Client: The target is an MPN domain-containing protein from Fibrobacter: MMAKYSKNIYEQMVLAAKKAYPNECCGILVGKKSEQSEIEVTEIREAENQFQGQKSVHFKIDPLYLYHVEQELDPRGLEIVGVYHSHPDCPAILSKEDEKYMLPGLEYVIMSVQNGEVVDVKSYKKAMPPLNSNN

The starting minibinder is: GLSRRQRQKYSDMFYDAISDVEDPILKALGISVADLTERGEATYAKLMDLKGRILDYLPNLNNDERKKAMRILIYLSAFIKVIEELE

Computed backbone of the complex, before any changes:
Amino acid sequence: MMAKYSKNIYEQMVLAAKKAYPNECCGILVGKKSEQSEIEVTEIREAENQFQGQKSVHFKIDPLYLYHVEQELDPRGLEIVGVYHSHPDCPAILSKEDEKYMLPGLEYVIMSVQNGEVVDVKSYKKAMPPLNSNN
Amino acid sequence: GLSRRQRQKYSDMFYDAISDVEDPILKALGISVADLTERGEATYAKLMDLKGRILDYLPNLNNDERKKAMRILIYLSAFIKVIEELE
């Protein structure tokens, strides 16, 4: 898991998680996908947690922000390849809510933050369905 | 919850995002973009149905088409999450 990201990308995610504690942070992984669905992350984009209620247990990313990011990335040959968020004082395990919104082919990074420190980082991916035989 | 102005703004941006995806995907899915915006607001049920139909169609898309479909799905999932608190 840790070897998947450059030191700089990893440190940026960790900093975002620590800065948001005791609230959930969230953001976007930007990069490229190979034909074998291998993801290369080249940037992250922090996002404002737009959840209106208790941000310590929920996060939301503004759909308009996502739309504008896609418009920026497309001419650069880049795409959104994943999402990261943090679990303050909870394990880095997919919640029922996290699973509900998982999309195939995207990387979902969860950071466990306990007492203001990142103590675990896990990555989850739902497989993209195989192409039909005539593709 | 979202105000009517905010819902209209999100619906307009969703419409623009779908307009950038080529007609073959929309037509294959039987999507009428006008139905999503003509009645003023998208509903959780309509958006979840659309998401499911796109996901079910993914095996029929080549890699370039899948990139376009994924852009819609990413936006749509975020929008659904925002709308869910209203219903």

Consultant: All structures and binding effects here are computed predictions, untested by experiment.

Client: What does R71Y do to the binder?

Consultant: It brings a large predicted loss. Binder Arg71 lies against target Glu70 and forms a salt bridge with target Asp74. With tyrosine, the model finds no reliable binding arrangement, suggesting that this acidic patch prefers a flexible, positive side chain. The starting design remains the parent.

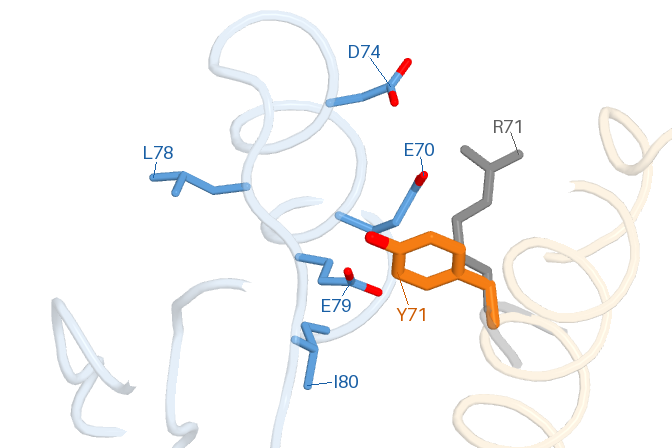
R71Y near target Glu70 and Asp74, with the old side chain gray, the new one orange and target residues blue. In every panel, a dashed line is a polar contact in that particular model; the text goes by what most predictions agree on, which may be fewer bonds.

Client: What about R71K+Y75R?

Consultant: Predicted binding is about unchanged, so the parent stays. Binder Lys71 preserves the bridge to target Asp74, consistent with charge mattering there. Binder Tyr75 rests on target Pro63 and Tyr67; arginine keeps Tyr67 but trades Pro63 for a salt bridge with target Glu70.

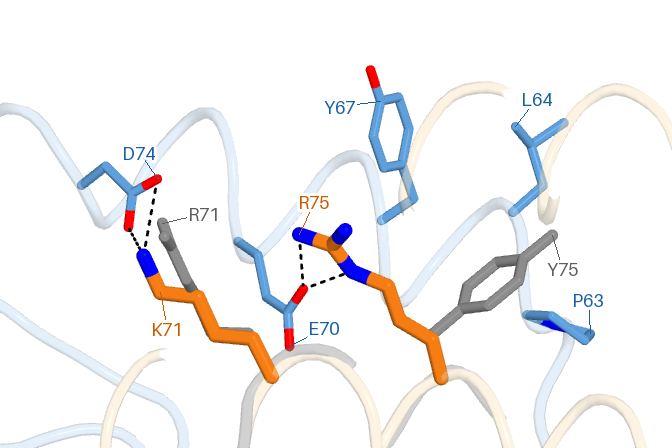
R71K+Y75R with target Pro63, Tyr67, Glu70 and Asp74.

Client: And D16I+P59S?

Consultant: The model sees little difference, and neither is kept. Binder Asp16 only grazes target Tyr67, and isoleucine makes no lasting contact. Binder Pro59 meets target Pro129 and Asn132, with a backbone hydrogen bond to the latter. Serine merely brushes that loop, so these contacts seem dispensable.

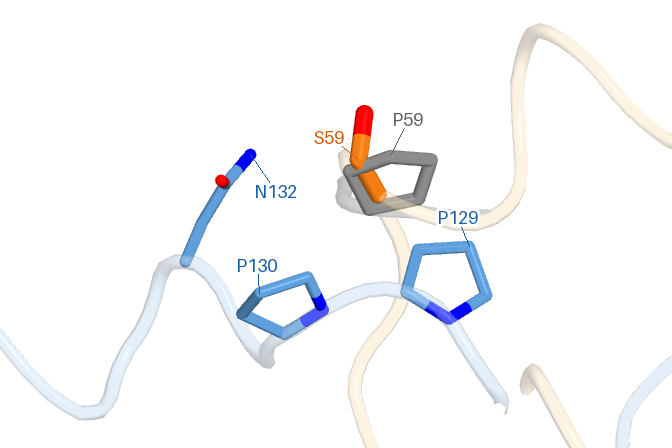
P59S beside target Pro129, Pro130 and Asn132.

Client: How does D20N+N63D fare?

Consultant: It is about as likely to bind as the parent, by the model, and is set aside. Both binder positions are peripheral: residue 20 shifts its faint contact from target Tyr67 to Gln71, and residue 63 loses a marginal one with target Glu35.

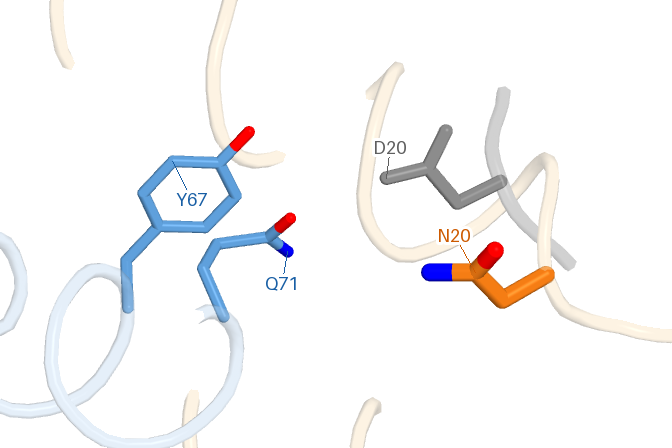
D20N near target Tyr67 and Gln71.

Client: What happens with L61M?

Consultant: There is no real predicted change, and the parent stands. Either side chain in this binder loop just skims target Leu131. Elsewhere, binder Glu85 picks up target Phe51 without evident benefit.

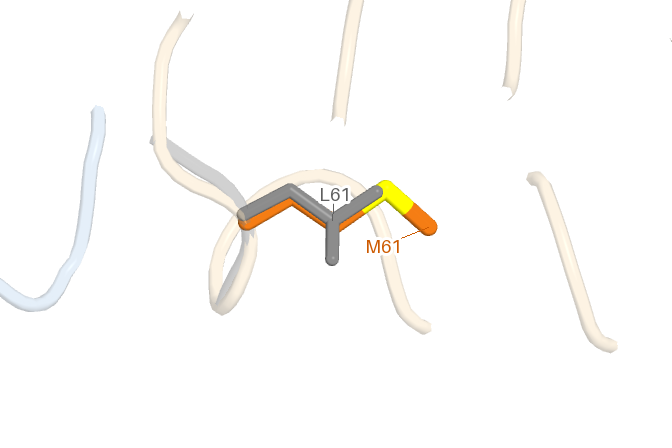
L61M, with no target residue close enough to draw.

Client: And M13S, in the binder's first helix?

Consultant: Predicted binding again holds level, so it is not adopted. Serine touches target Leu64 as methionine does, suggesting that a long hydrophobic side chain is not essential here. Binder Glu85 again reaches target Phe51.

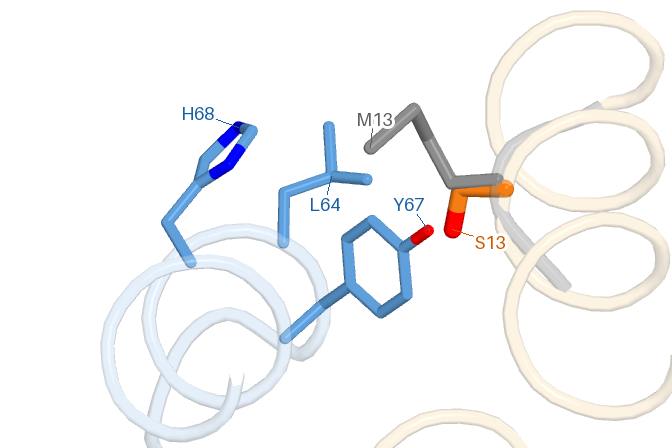
M13S with target Leu64, Tyr67 and His68.

Client: What does S32T+Y44F do?

Consultant: It gives a large predicted gain and becomes the parent. Binder residue 32, in the second helix, has no stable target contact either way. Binder Tyr44, in the third, hydrogen-bonds to target Lys100, whereas phenylalanine lacks the hydroxyl and only grazes target Lys100 and Tyr101.

Elsewhere, binder Met13 gains target Pro63, and binder Asp16 hydrogen-bonds to target Tyr67. Binder Ala17 leaves target Tyr67, binder Tyr75 leaves target Pro63, and binder Lys81 loses its bridge to target Glu97. The binder may settle into a better fit, but neither mutation can be credited alone.

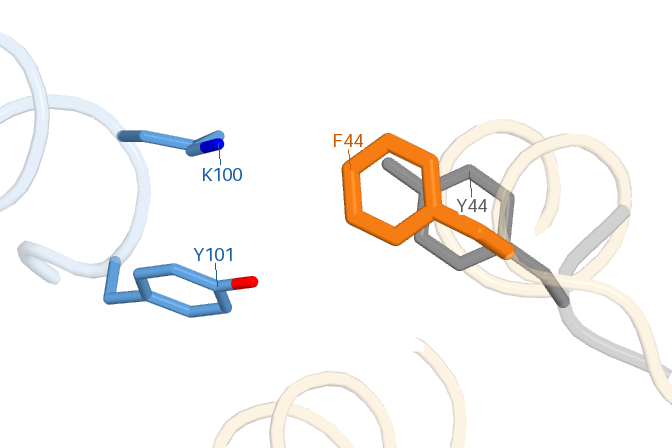
Y44F beside target Lys100 and Tyr101.

Client: On that parent, what about Y75F+I80S?

Consultant: The pair is much less likely to bind, by the model, and is dropped. Binder Tyr75 now lies across target Leu66, Tyr67 and Glu70, while phenylalanine meets Pro63 instead. Binder Ile80 presses against target Tyr101, which the small, polar serine hardly reaches. Reduced packing at either site could be responsible.

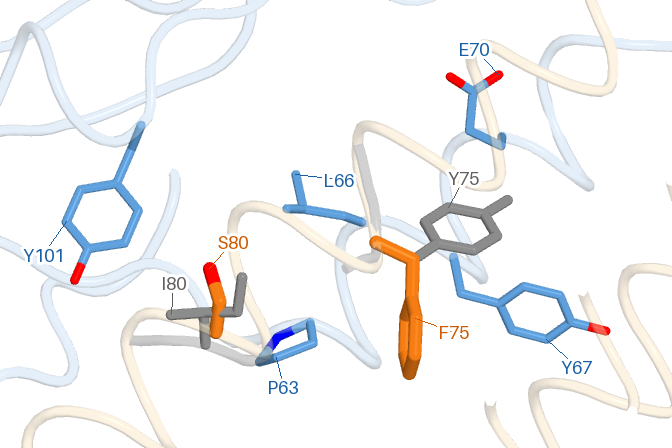
Y75F+I80S with target Pro63, Leu66, Tyr67, Glu70 and Tyr101.

Client: How about M13Y+D16V?

Consultant: A large predicted loss rules it out. Binder Tyr13 keeps target Leu64 and Tyr67 but gives up methionine's contact with Pro63. Binder Val16 touches target Tyr67 but cannot hydrogen-bond as aspartate does. Hydrogen bonds to the target backbone at Gly53, Lys100 and Tyr101 also disappear. Serine at 13 and isoleucine at 16 are tolerated on the earlier parent, so tyrosine's bulk may be the problem, or Asp16 may matter more now.

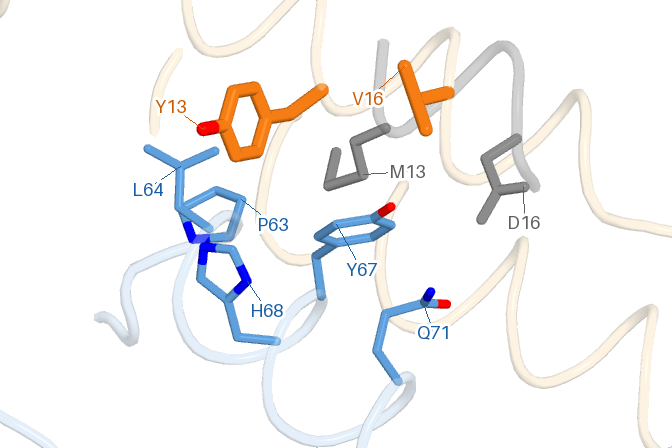
M13Y+D16V with target Pro63, Leu64 and Tyr67.

Client: And A78S+K81R, in the binder's fourth helix?

Consultant: Predicted binding falls sharply, and the parent is retained. Binder Ser78 keeps alanine's contact with target Pro63 and adds a hydrogen bond to the backbone of target Ile61. Binder Arg81 preserves lysine's contacts with target Phe59, Lys60 and Tyr101, adding a salt bridge to Asp98. These contacts do not explain the loss, though burying polar groups can cost more than new bonds repay.

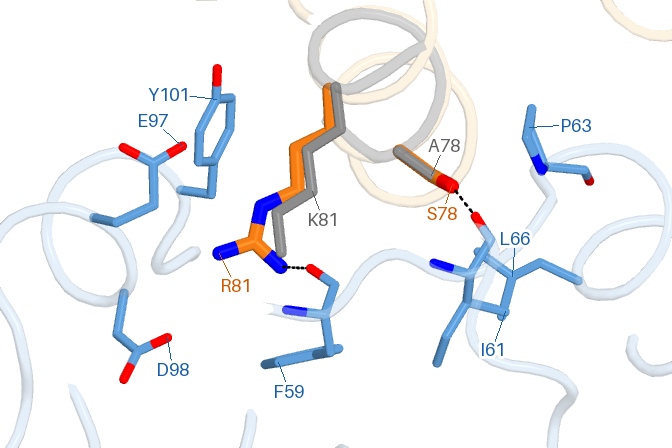
A78S+K81R with target Phe59, Ile61, Pro63, Asp98 and Tyr101.

Client: What comes of Y10R?

Consultant: The model makes it far less likely to bind, so it is discarded. Binder Tyr10 covers target Pro63 and Leu64, while arginine holds no lasting contact. Binder Lys9 and Met13 lose contacts too. The ring probably anchors the first helix on a nonpolar patch that suits a charge poorly.

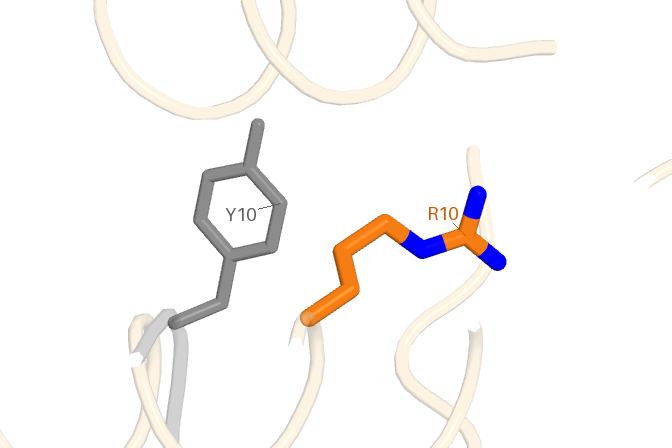
Y10R, with the old binder laid onto the new pose and no target residue close enough to draw.

Client: What about R66K+F79Q?

Consultant: This is a large predicted loss, and neither is kept. Binder Arg66 lies along target Met128 and Leu131 and hydrogen-bonds to the backbone of target Pro129 and Pro130. Lysine sustains none of this, while binder residue 79 skims target Pro63 either way. Several binder contacts with target Lys100 and Tyr101 also vanish. Arginine's longer reach and branched hydrogen-bonding tip plausibly matter, although this step does not isolate them.

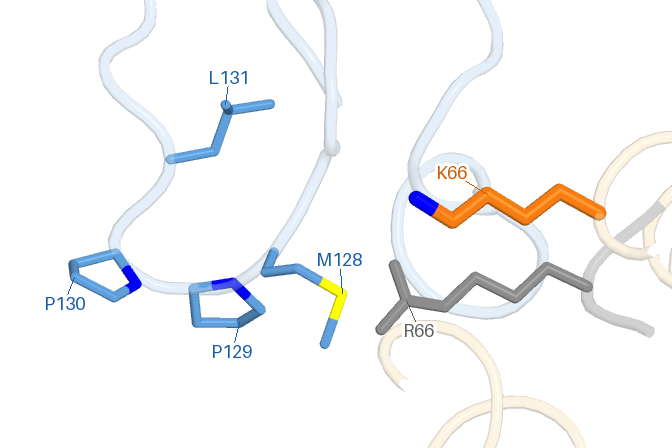
R66K beside target Met128, Pro129, Pro130 and Leu131.

Client: And M70V?

Consultant: Binding is much less likely, by the model, so methionine stays. Binder Met70 spans target Leu103, Leu106 and Met128, but valine reaches only Leu106, apparently too short for this hydrophobic surface. A new salt bridge from binder Lys67 to target Glu79 does not compensate.

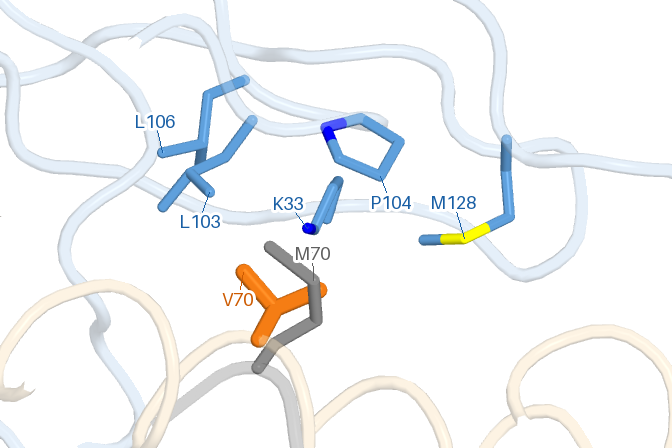
M70V with target Leu103, Leu106 and Met128.

Client: How does R66Y+A78I turn out?

Consultant: It suffers a large predicted loss and is rejected. The parent's Arg66 grips the target loop around Pro129, and its Ala78 sits against target Pro63. The variant cannot be placed reliably. Tyrosine may fail to replace arginine's hydrogen bonds, isoleucine may crowd the proline, or both.

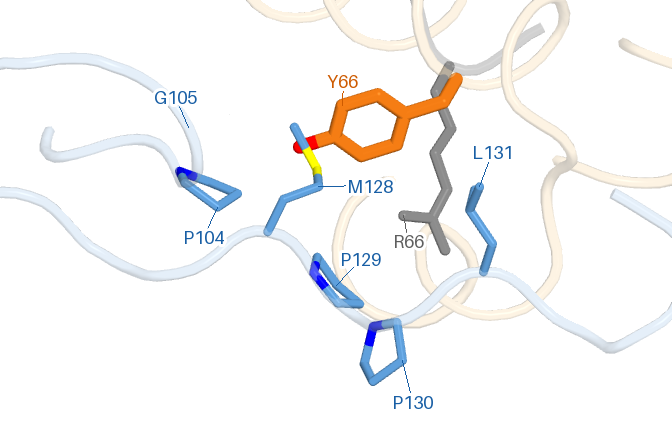
R66Y laid onto the earlier design's pose, near target Met128, Pro129, Pro130 and Leu131.

Client: What does I74W do?

Consultant: Predicted binding drops steeply, leaving the parent in place. Binder Ile74 nestles against target Ile80 and Leu106, whereas tryptophan yields no trustworthy arrangement. Its broad ring is probably too large for the site.

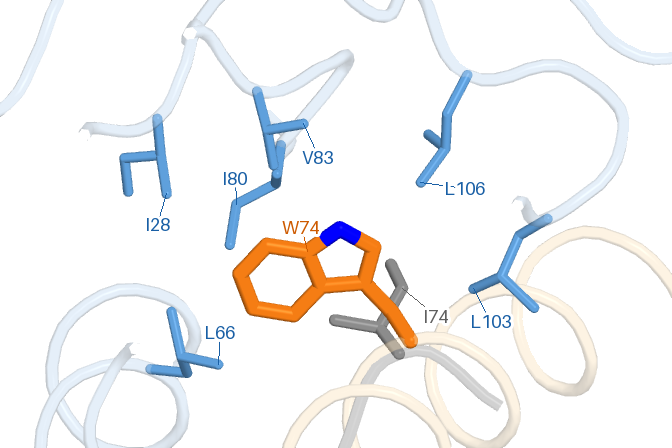
I74W among target Leu66, Ile80, Leu103 and Leu106.

Client: And V33I?

Consultant: It is more likely to bind, by the model, and is carried forward. Neither side chain at this position in the binder's second helix makes lasting target contact, though binder Phe79 now rests on target Pro63. The extra carbon may improve the binder's internal packing, but the contacts leave the cause uncertain.

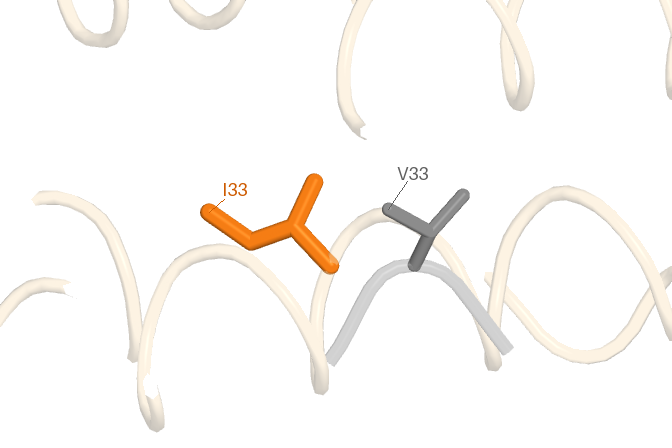
V33I, with the old binder laid onto the new pose and no target residue close enough to draw.

Client: Which design is best overall?

Consultant: The one carrying S32T+V33I+Y44F, with a large predicted gain over the start and a confidently modeled interface: GLSRRQRQKYSDMFYDAISDVEDPILKALGITIADLTERGEATFAKLMDLKGRILDYLPNLNNDERKKAMRILIYLSAFIKVIEELE

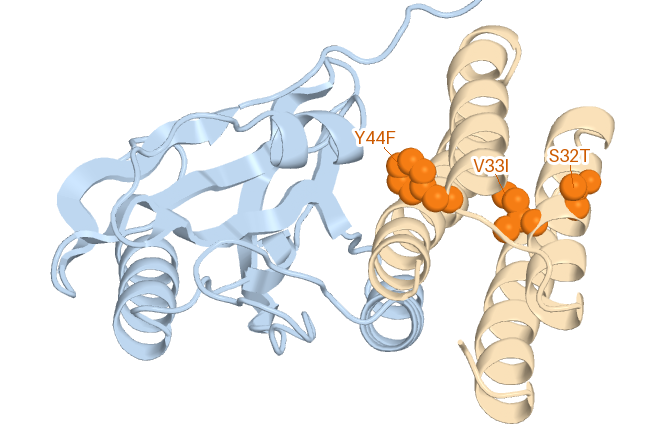
The final complex, with the target pale blue, the binder pale orange and side chains that differ from the start as orange spheres.

Client: What does this target want from a binder?

Consultant: The predictions favor well-sized hydrophobic side chains: binder Tyr10 on target Pro63 and Leu64, long binder Met70 against target Leu106 and Met128, and compact binder Ile74 against target Ile80 and Leu106. They also favor a positive binder residue 71 facing target Glu70 and Asp74.

Paired mutations give more tentative support to binder Arg66 at the target's Pro129 backbone, small binder Ala78 at target Pro63, and binder Ile80 and Lys81 at target Tyr101.

They disfavor large rings at binder positions 71 and 74, a short side chain at 70 and arginine at 10. Extra polar bonds are no guarantee, and the predicted gains come from conservative mutations at positions left with little or no direct target contact.